Side-chain swaps in a minibinder against an MmcQ/YjbR family protein

The target was an MmcQ/YjbR family DNA-binding protein from Actinomycetes. The site combined strands bearing a tryptophan and a hydrophobic patch, loops rich in histidine and arginine, and a lysine on a helix.

Target sequence: MRSPGGADEKRGDESGDEVIMTKRKRKARASDVDEIAGALPETELGHSWGDRPTWKVRGKGFLLYRMPHKTAIDPETGEMWDDLLVVITPDMGVKQSLVEADNPFFTIDHFRNHPGVLVRLSRLGEIDRDELEEIITEAWAAKAPKKLAREFFGE

The starting binder, a helical design of 63 residues: MSRRFRRLYRKNRKEIRRAAREAKAANDPEAFEDAGREILERDGGNPAEDAEEFYFEPEAFLR

Predicted structure:
Amino acid sequence: MRSPGGADEKRGDESGDEVIMTKRKRKARASDVDEIAGALPETELGHSWGDRPTWKVRGKGFLLYRMPHKTAIDPETGEMWDDLLVVITPDMGVKQSLVEADNPFFTIDHFRNHPGVLVRLSRLGEIDRDELEEIITEAWAAKAPKKLAREFFGE
Amino acid sequence: MSRRFRRLYRKNRKEIRRAAREAKAANDPEAFEDAGREILERDGGNPAEDAEEFYFEPEAFLR
Repeated sequence: MRSPGGADEKRGDESGDEVIMTKRKRKARASDVDEIAGALPETELGHSWGDRPTWKVRGKGFLLYRMPHKTAIDPETGEMWDDLLVVITPDMGVKQSLVEADNPFFTIDHFRNHPGVLVRLSRLGEIDRDELEEIITEAWAAKAPKKLAREFFGE
Repeated sequence: MSRRFRRLYRKNRKEIRRAAREAKAANDPEAFEDAGREILERDGGNPAEDAEEFYFEPEAFLR
């Protein structure tokens, strides 16, 4: 016989309800990308090709903001996507898992056999900030010196 | 950079550097990425391990 659990209801005061401390998952947003990357150990924002912002750990890139290009056309507007982020994955298996899951990460033929995925900054709200942080941290770890990554994860 | 990539680069240095200069002049980094991938596929490179130099650090090839 299962008990339905207690009537542990919280009540407010002047408005009829008690203030309830609840933990909520916040959705990711474009500004989270630089915030997360910049908080990781030994990262810096540089450029590739001189005008594509690229987050690097000890000189190795793990996030890249792409320029608009004809290989990535928005089917709704007919214009080249101008908000693409490339995120390195540790291997092709992680890439495949991200692309196949219900999330905004995708790939295009230009990135075949490359361990990187694409996402539109305007679509980041489809995942939680914690999920984005995990993905970016994994990208950093794939390019960071192994000792640095082990120290970060407490291993 | 892998030993495989260094060998491939030495073999194709002139072609790679020309592709980098042409892509920079056209402001089209994806053209360089395409050229790099084609060379890897042609000459026994491994894109999963070797392509990132063309995609993330292309300016290294302009020196």

Nothing here was measured: the structures and binding outcomes are all predictions. Each candidate was made from the best design so far, called the parent, and compared with it. Swaps always refer to the binder, and target residues are identified as such.

1. The first candidate combined Arg37Tyr in helix 2 with Tyr55Gly and Phe56Asp in helix 3. Arg37 and Tyr55 had hydrogen-bonded to the backbone of target His110, while Phe56 lay on the target's hydrophobic patch of Gly61, Phe62, Leu63, Leu64 and Ile88. Predicted affinity was far lower, and no reliable bound structure emerged. Removing two aromatic rings from helix 3 and offering a carboxylate to a nonpolar surface were plausible causes, though the swaps could not be judged separately.

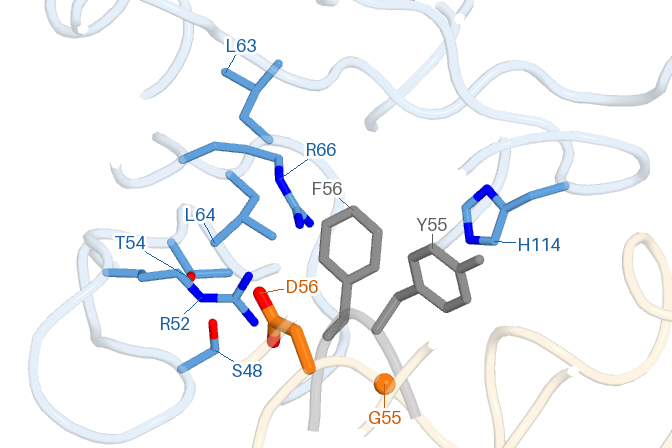
Phe56Asp and Tyr55Gly overlaid on the parent's pose near target Leu63, Leu64 and His114, with old side chains gray, new ones orange and target residues blue. These views use one predicted model apiece and draw its polar contacts as dashes; the discussion ignores those that don't recur across predictions.

2. Glu30Leu, Arg37Tyr and Glu52Asp each replaced a charged residue. Glu30 had formed a salt bridge with target Arg66, Glu52 had one with target Lys143, and Arg37 rested against target His110 and Arg112. Computed binding went down sharply, leaving the binder's placement uncertain. Leucine cannot form a salt bridge and aspartate has less reach than glutamate, so lost polar pairings may have contributed.

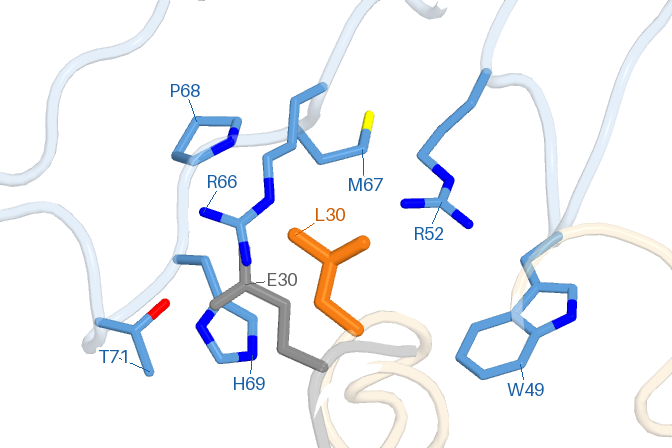
Glu30Leu beside target Arg66, Met67, His69 and Thr71.

3. Glu30Tyr was tried alone, replacing the helix 2 glutamate that paired with target Arg66 and hydrogen-bonded to target His69 and Thr71. Predicted affinity was about the same, and the parent stayed. The tyrosine lay against target Arg52, Arg66, Met67, His69 and His110, with a hydrogen bond to the Met67 backbone. However, binder Glu33 lost its salt bridge to target Arg66, and binder Phe56 lost contact with target Phe62. Gains and losses may have roughly cancelled.

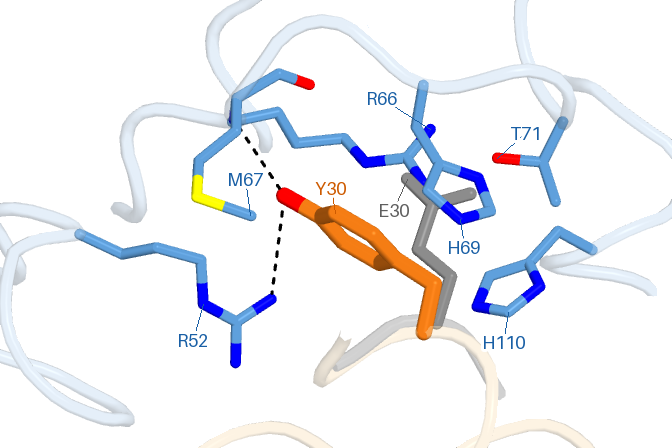
Glu30Tyr among target Arg52, Arg66, Met67, His69 and His110.

4. Glu59Gln removed a charge from helix 4, where the glutamate had touched target Trp49 and hydrogen-bonded to the target backbone at Trp49 and Gly50. The candidate came out level in the prediction and was not kept. The glutamine touched target Ser48 instead, as did binder Pro58, suggesting that the original hydrogen bonds were either replaceable or worth little.

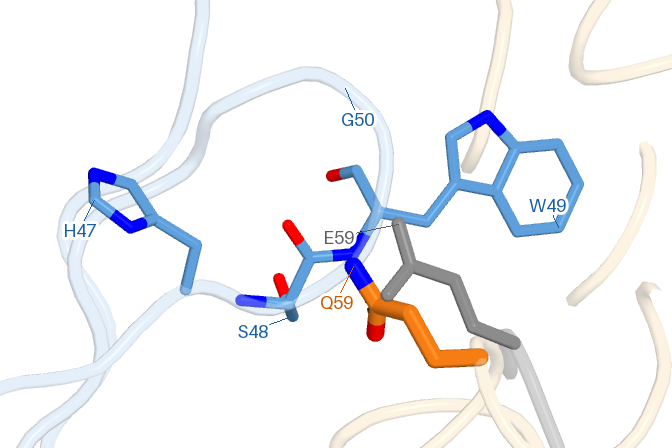
Glu59Gln next to target Ser48, Trp49 and Gly50.

5. Phe56Tyr added a hydroxyl to the ring that sat on the hydrophobic patch around target Leu64 and Ile88. This candidate was expected to be a weaker binder, and its bound geometry was unresolved. A buried hydroxyl gives up its contacts with water and needs a partner in return, which this patch probably did not supply.

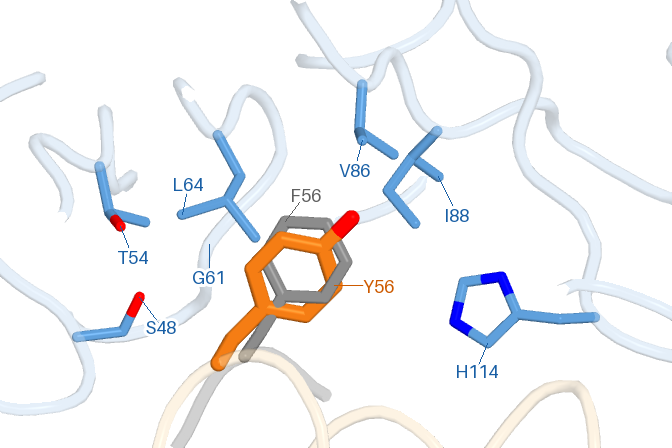
Phe56Tyr with target Thr54, Gly61, Leu64 and Ile88.

6. Pro47Ile changed a residue near the start of helix 3 that had rested on target Asn113. Computed binding went up, and the candidate became the parent. The isoleucine kept that contact and also reached target His114, while binder Pro58 gained a contact with target Ser48. The branched side chain likely covered this target loop more fully, although releasing proline's backbone constraint could also have helped.

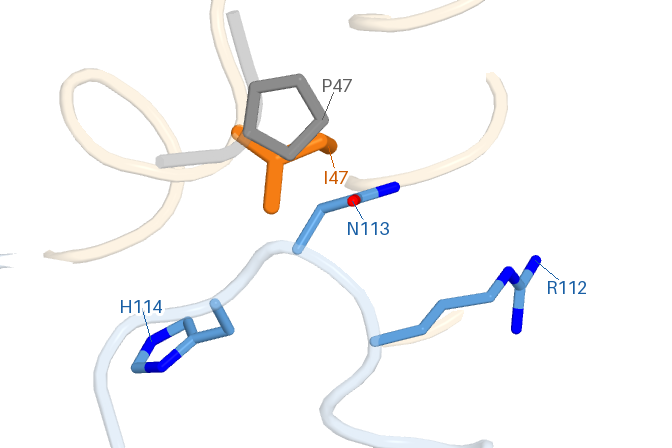
Pro47Ile alongside target Arg112, Asn113 and His114.

7. Ala48Asp altered the next residue in helix 3, which only grazed target Asn113 and Pro115 in the parent. It underperformed badly in silico and gave no dependable complex. In the starting design, the Ala48 backbone had hydrogen-bonded to that of target Asn113. So close an approach may have left little room for a larger, charged group that needs water around it.

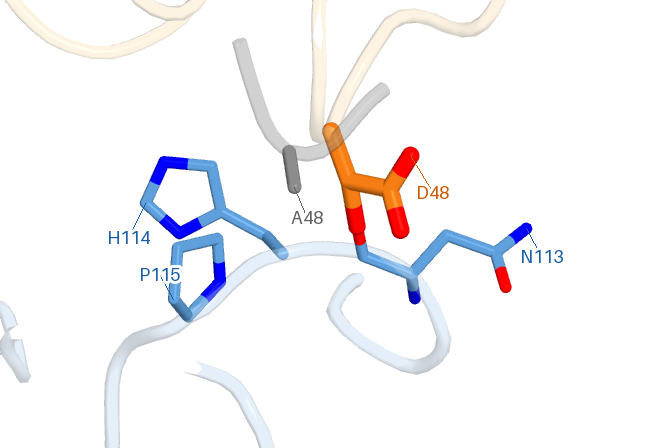
Ala48Asp near target Asn113, His114 and Pro115.

8. Lys24Met in helix 1 came with Pro29Phe at the start of helix 2. Both old residues had leaned on target Trp49, and Pro29 also met target Arg52 and Met67. The pair came out far behind in the prediction. Met24 hardly reached the tryptophan and Phe29 touched nothing else, although binder Glu52 gained packing against target Lys143. The extra hydrophobicity apparently came with a poorer fit around the tryptophan.

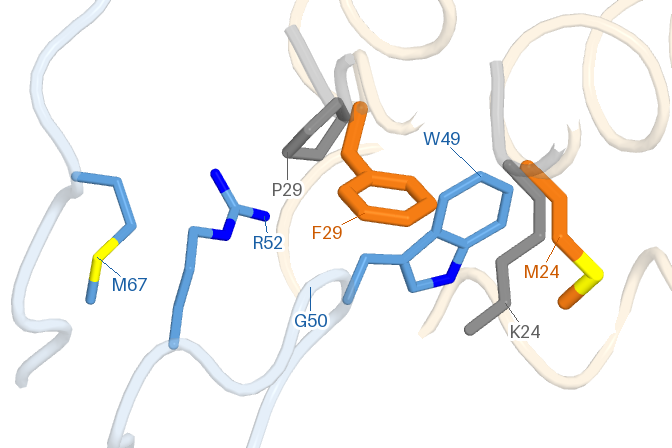
Pro29Phe and Lys24Met around target Trp49, Arg52 and Met67.

9. Ala23Lys, Arg37Gly and Glu57Leu were made together. Ala23 had contacted target Trp49, Arg37 had hydrogen-bonded to the backbone of target Arg112, and the loop residue Glu57 skimmed target Lys56, Gly59 and Gly61. Predicted affinity was much lower, with no clear binding mode. Glycine could have loosened helix 2 while removing that hydrogen bond, and lysine could have crowded the space an alanine had filled.

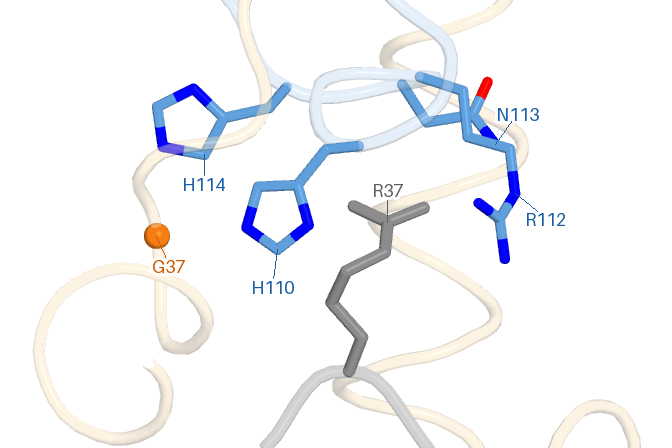
Arg37Gly superimposed on the parent's pose, with target His110, Arg112 and Asn113.

10. This candidate carried Asn27Glu, Glu41Gln and Ile47Thr. Asn27 and Glu41 had made only glancing contact with target Met67 and Arg112, respectively, whereas Ile47 sat against target Asn113 and His114. Computed binding fell steeply, and the binder could not be placed with confidence. The smaller, more polar threonine may have surrendered the isoleucine's packing, but the two charge changes could have mattered too.

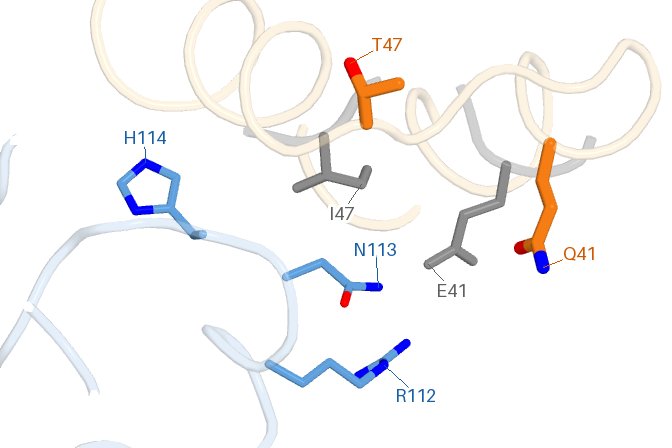
Ile47Thr and Glu41Gln by target Arg112, Asn113 and His114.

11. Asp28Gly removed a side chain from the loop before helix 2, where it had touched and hydrogen-bonded to target His69. The result was expected to be a far weaker binder and had no well-defined pose. Beyond that contact, the cost may have been structural: aspartate often caps the start of a helix, while glycine makes a loop more flexible.

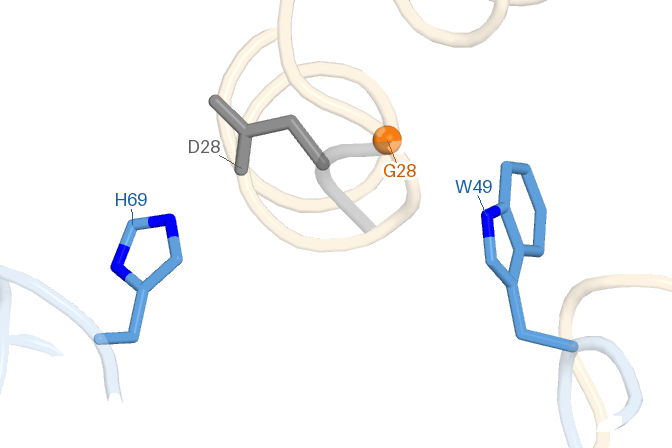
Asp28Gly laid over the parent's pose, near target Trp49 and His69.

12. Asp28Thr, Glu41Pro and Glu52Asp came next. Asp28 had bonded to target His69, Glu41 had brushed target Arg112, and Glu52 had formed the salt bridge to target Lys143. The candidate underperformed by a wide margin in silico, with no trustworthy interface to inspect. Proline in helix 2 was a natural suspect because it interrupts backbone hydrogen bonding, though the other swaps also put polar contacts at risk.

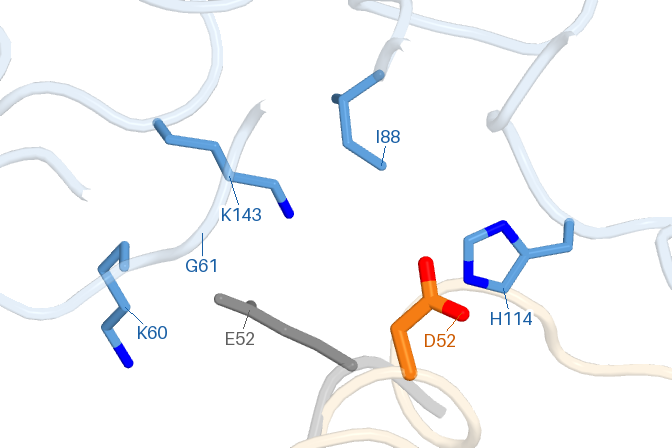
Glu52Asp overlaid on the parent's pose, with target Lys60, His114 and Lys143.

13. Arg37Tyr and Ile47Phe placed aromatic rings opposite the same target loop. Arg37 had bonded to the backbone of target Arg112 despite their like charges, and Ile47 had covered target Asn113 and His114. Predicted affinity dropped a long way, and the docking was uncertain. Rigid rings may have been unable to reproduce the arginine's flexible reach or the isoleucine's fit.

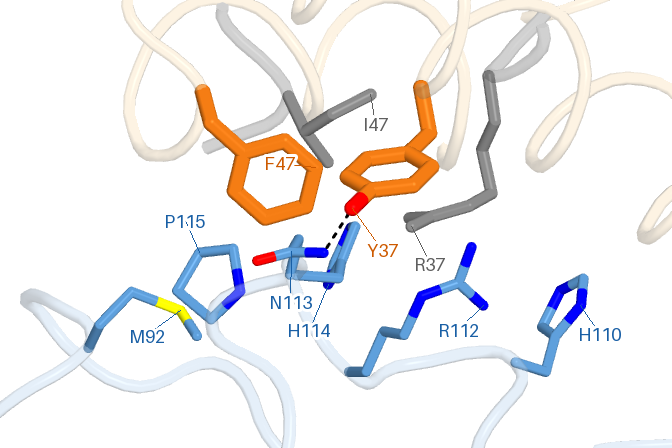
Arg37Tyr and Ile47Phe facing target His110, Arg112, Asn113 and His114.

14. Leu8Phe was paired with Glu30Tyr. Leu8, in helix 1, had no consistent target contact, while Glu30 paired with target Arg66 and touched target His69 and His110. The candidate came out ahead in the prediction, and both swaps joined Ile47 in the new parent. Tyr30 hydrogen-bonded to target Arg66 and the Met67 backbone, and Phe8 still had no steady partner on the target. Elsewhere, binder Glu52 bonded to target His114 and binder Phe56 reached target Thr54, while binder Tyr55 left target His110 and gained a backbone hydrogen bond to target Ser48. Since Glu30Tyr alone had been neutral in the starting design, the gain might have come from Phe8 adjusting the binder's fold, or from the tyrosine working better alongside Phe8 or Ile47.

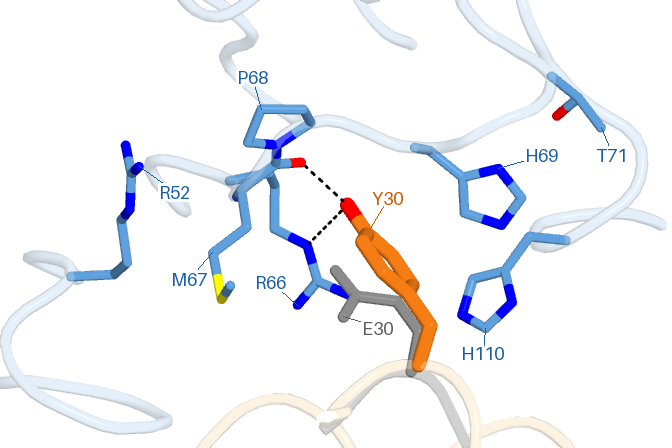
Glu30Tyr with target Arg66, Met67, Pro68, His69 and His110.

15. Pro29Val and Tyr30Leu changed adjacent residues in helix 2. Pro29 had rested on target Trp49 and Met67, and Tyr30 had nestled among target Arg66, Met67, His69 and His110. Computed binding went down heavily, and no convincing complex was found. Leucine lacks the hydrogen-bonding ability that glutamate and tyrosine share, and valine may have suited the start of the helix less well than proline.

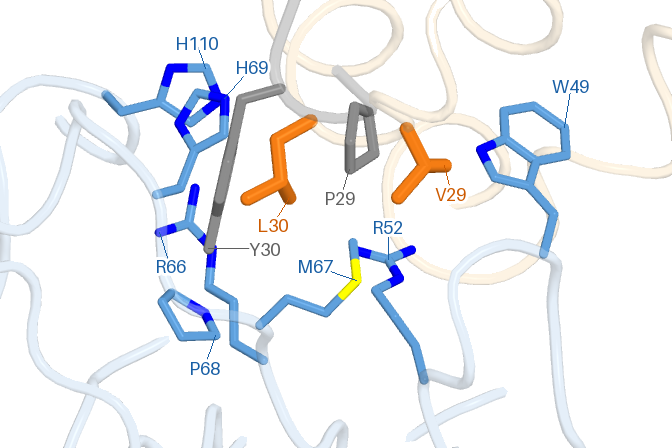
Tyr30Leu and Pro29Val near target Trp49, Arg66, Met67 and His69.

16. Pro29Ile and Pro58Tyr replaced two prolines that lay against target Trp49, with Pro29 also touching target Met67 and Pro58 target Ser48. This design was expected to be a much weaker binder, and its orientation on the target was unclear. Compact, rigid prolines probably fitted around the tryptophan in a way that the bulkier pair could not.

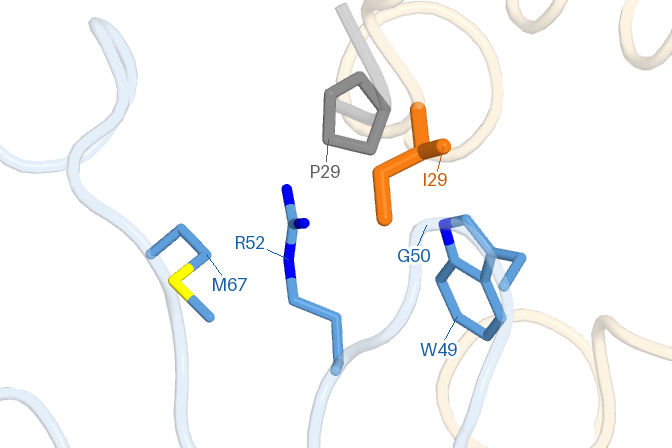
Pro29Ile beside target Trp49, Gly50, Arg52 and Met67.

17. Phe32Gln, Glu33Asp and Pro58Asp were combined. Phe32 and Pro58 had both contacted target Trp49, while Glu33 made a salt bridge with target Arg66 and a hydrogen bond to target His110. The candidate finished far behind in the prediction, without a credible bound arrangement. Polar replacements likely stripped nonpolar cover from the tryptophan, and the shorter acid at position 33 may have fallen short of its partners.

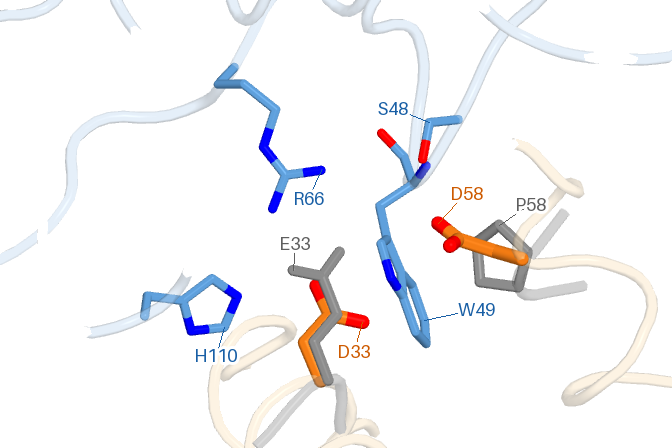
Glu33Asp and Pro58Asp set on the parent's pose, with target Ser48, Trp49, Arg66 and His110.

18. Ala51Phe and Tyr55Ile in helix 3 came with Glu59Met in helix 4. Ala51 had scarcely reached target His114, Tyr55 had lain on target Phe111 and His114, and Glu59 only skirted target Ser48, Trp49 and Gly50. The candidate outperformed the parent in silico, and all three swaps were kept. Phe51 pressed against target His110, Phe111 and His114, Ile55 retained the contact with target Phe111, and Met59 settled on target Trp49. In effect, the aromatic ring moved one helical turn, with isoleucine perhaps making room for it, but no single swap could be credited.

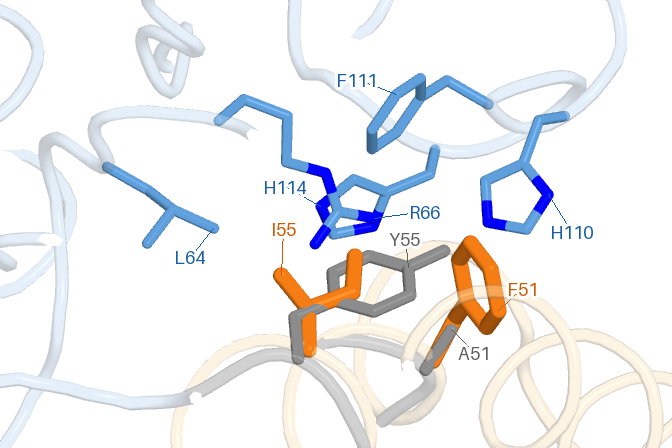
Tyr55Ile and Ala51Phe opposite target His110, Phe111 and His114.

Candidate 18 was the best design overall, with a predicted affinity far higher than that of the start. It carried Leu8Phe, Glu30Tyr, Pro47Ile, Ala51Phe, Tyr55Ile and Glu59Met, and its interface was modelled with confidence.

Final sequence: MSRRFRRFYRKNRKEIRRAAREAKAANDPYAFEDAGREILERDGGNIAEDFEEFIFEPMAFLR

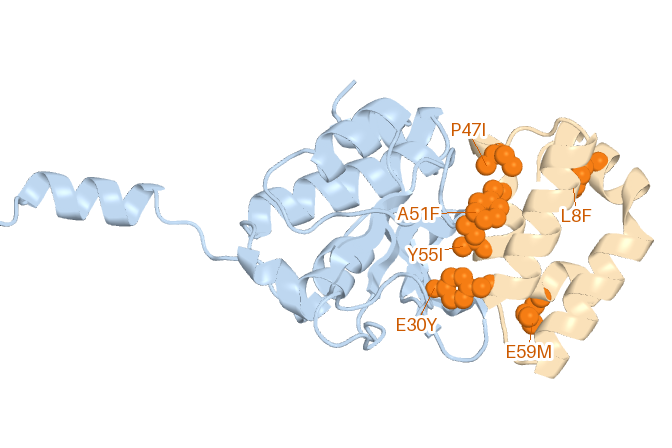
The whole final complex, with the target pale blue, the binder pale orange and side chains that differ from the start as orange spheres.

The predictions favored a binder with a closely fitted nonpolar face on helix 3. That meant phenylalanine at binder position 56 for the patch around target Leu64 and Ile88, isoleucine at 47 against target Asn113, and a small residue at 48. Binder Phe51 and Ile55 together covered target Phe111. Around target Trp49, the preferred design kept compact prolines at binder positions 29 and 58 and added methionine at 59, a position that also tolerated glutamate or glutamine.

Around that packing, the predictions favored polar side chains with enough reach. Binder Tyr30 bonded to the backbone of target Met67, and binder Arg37 to that of target His110 and Arg112. Binder Glu33, Glu41, Glu52 and Glu57 paired with target Arg66, Arg112, Lys143 and Lys56, respectively. The clearest things to avoid in the binder, each tested alone, were a hydroxyl on the ring at 56, aspartate at 48 and glycine at 28. Replacing Pro29, Pro58 or Arg37, putting leucine at 30, and shortening Glu33 or Glu52 also accompanied much lower predicted affinity, but those warnings were less certain because the swaps were only tried in combination.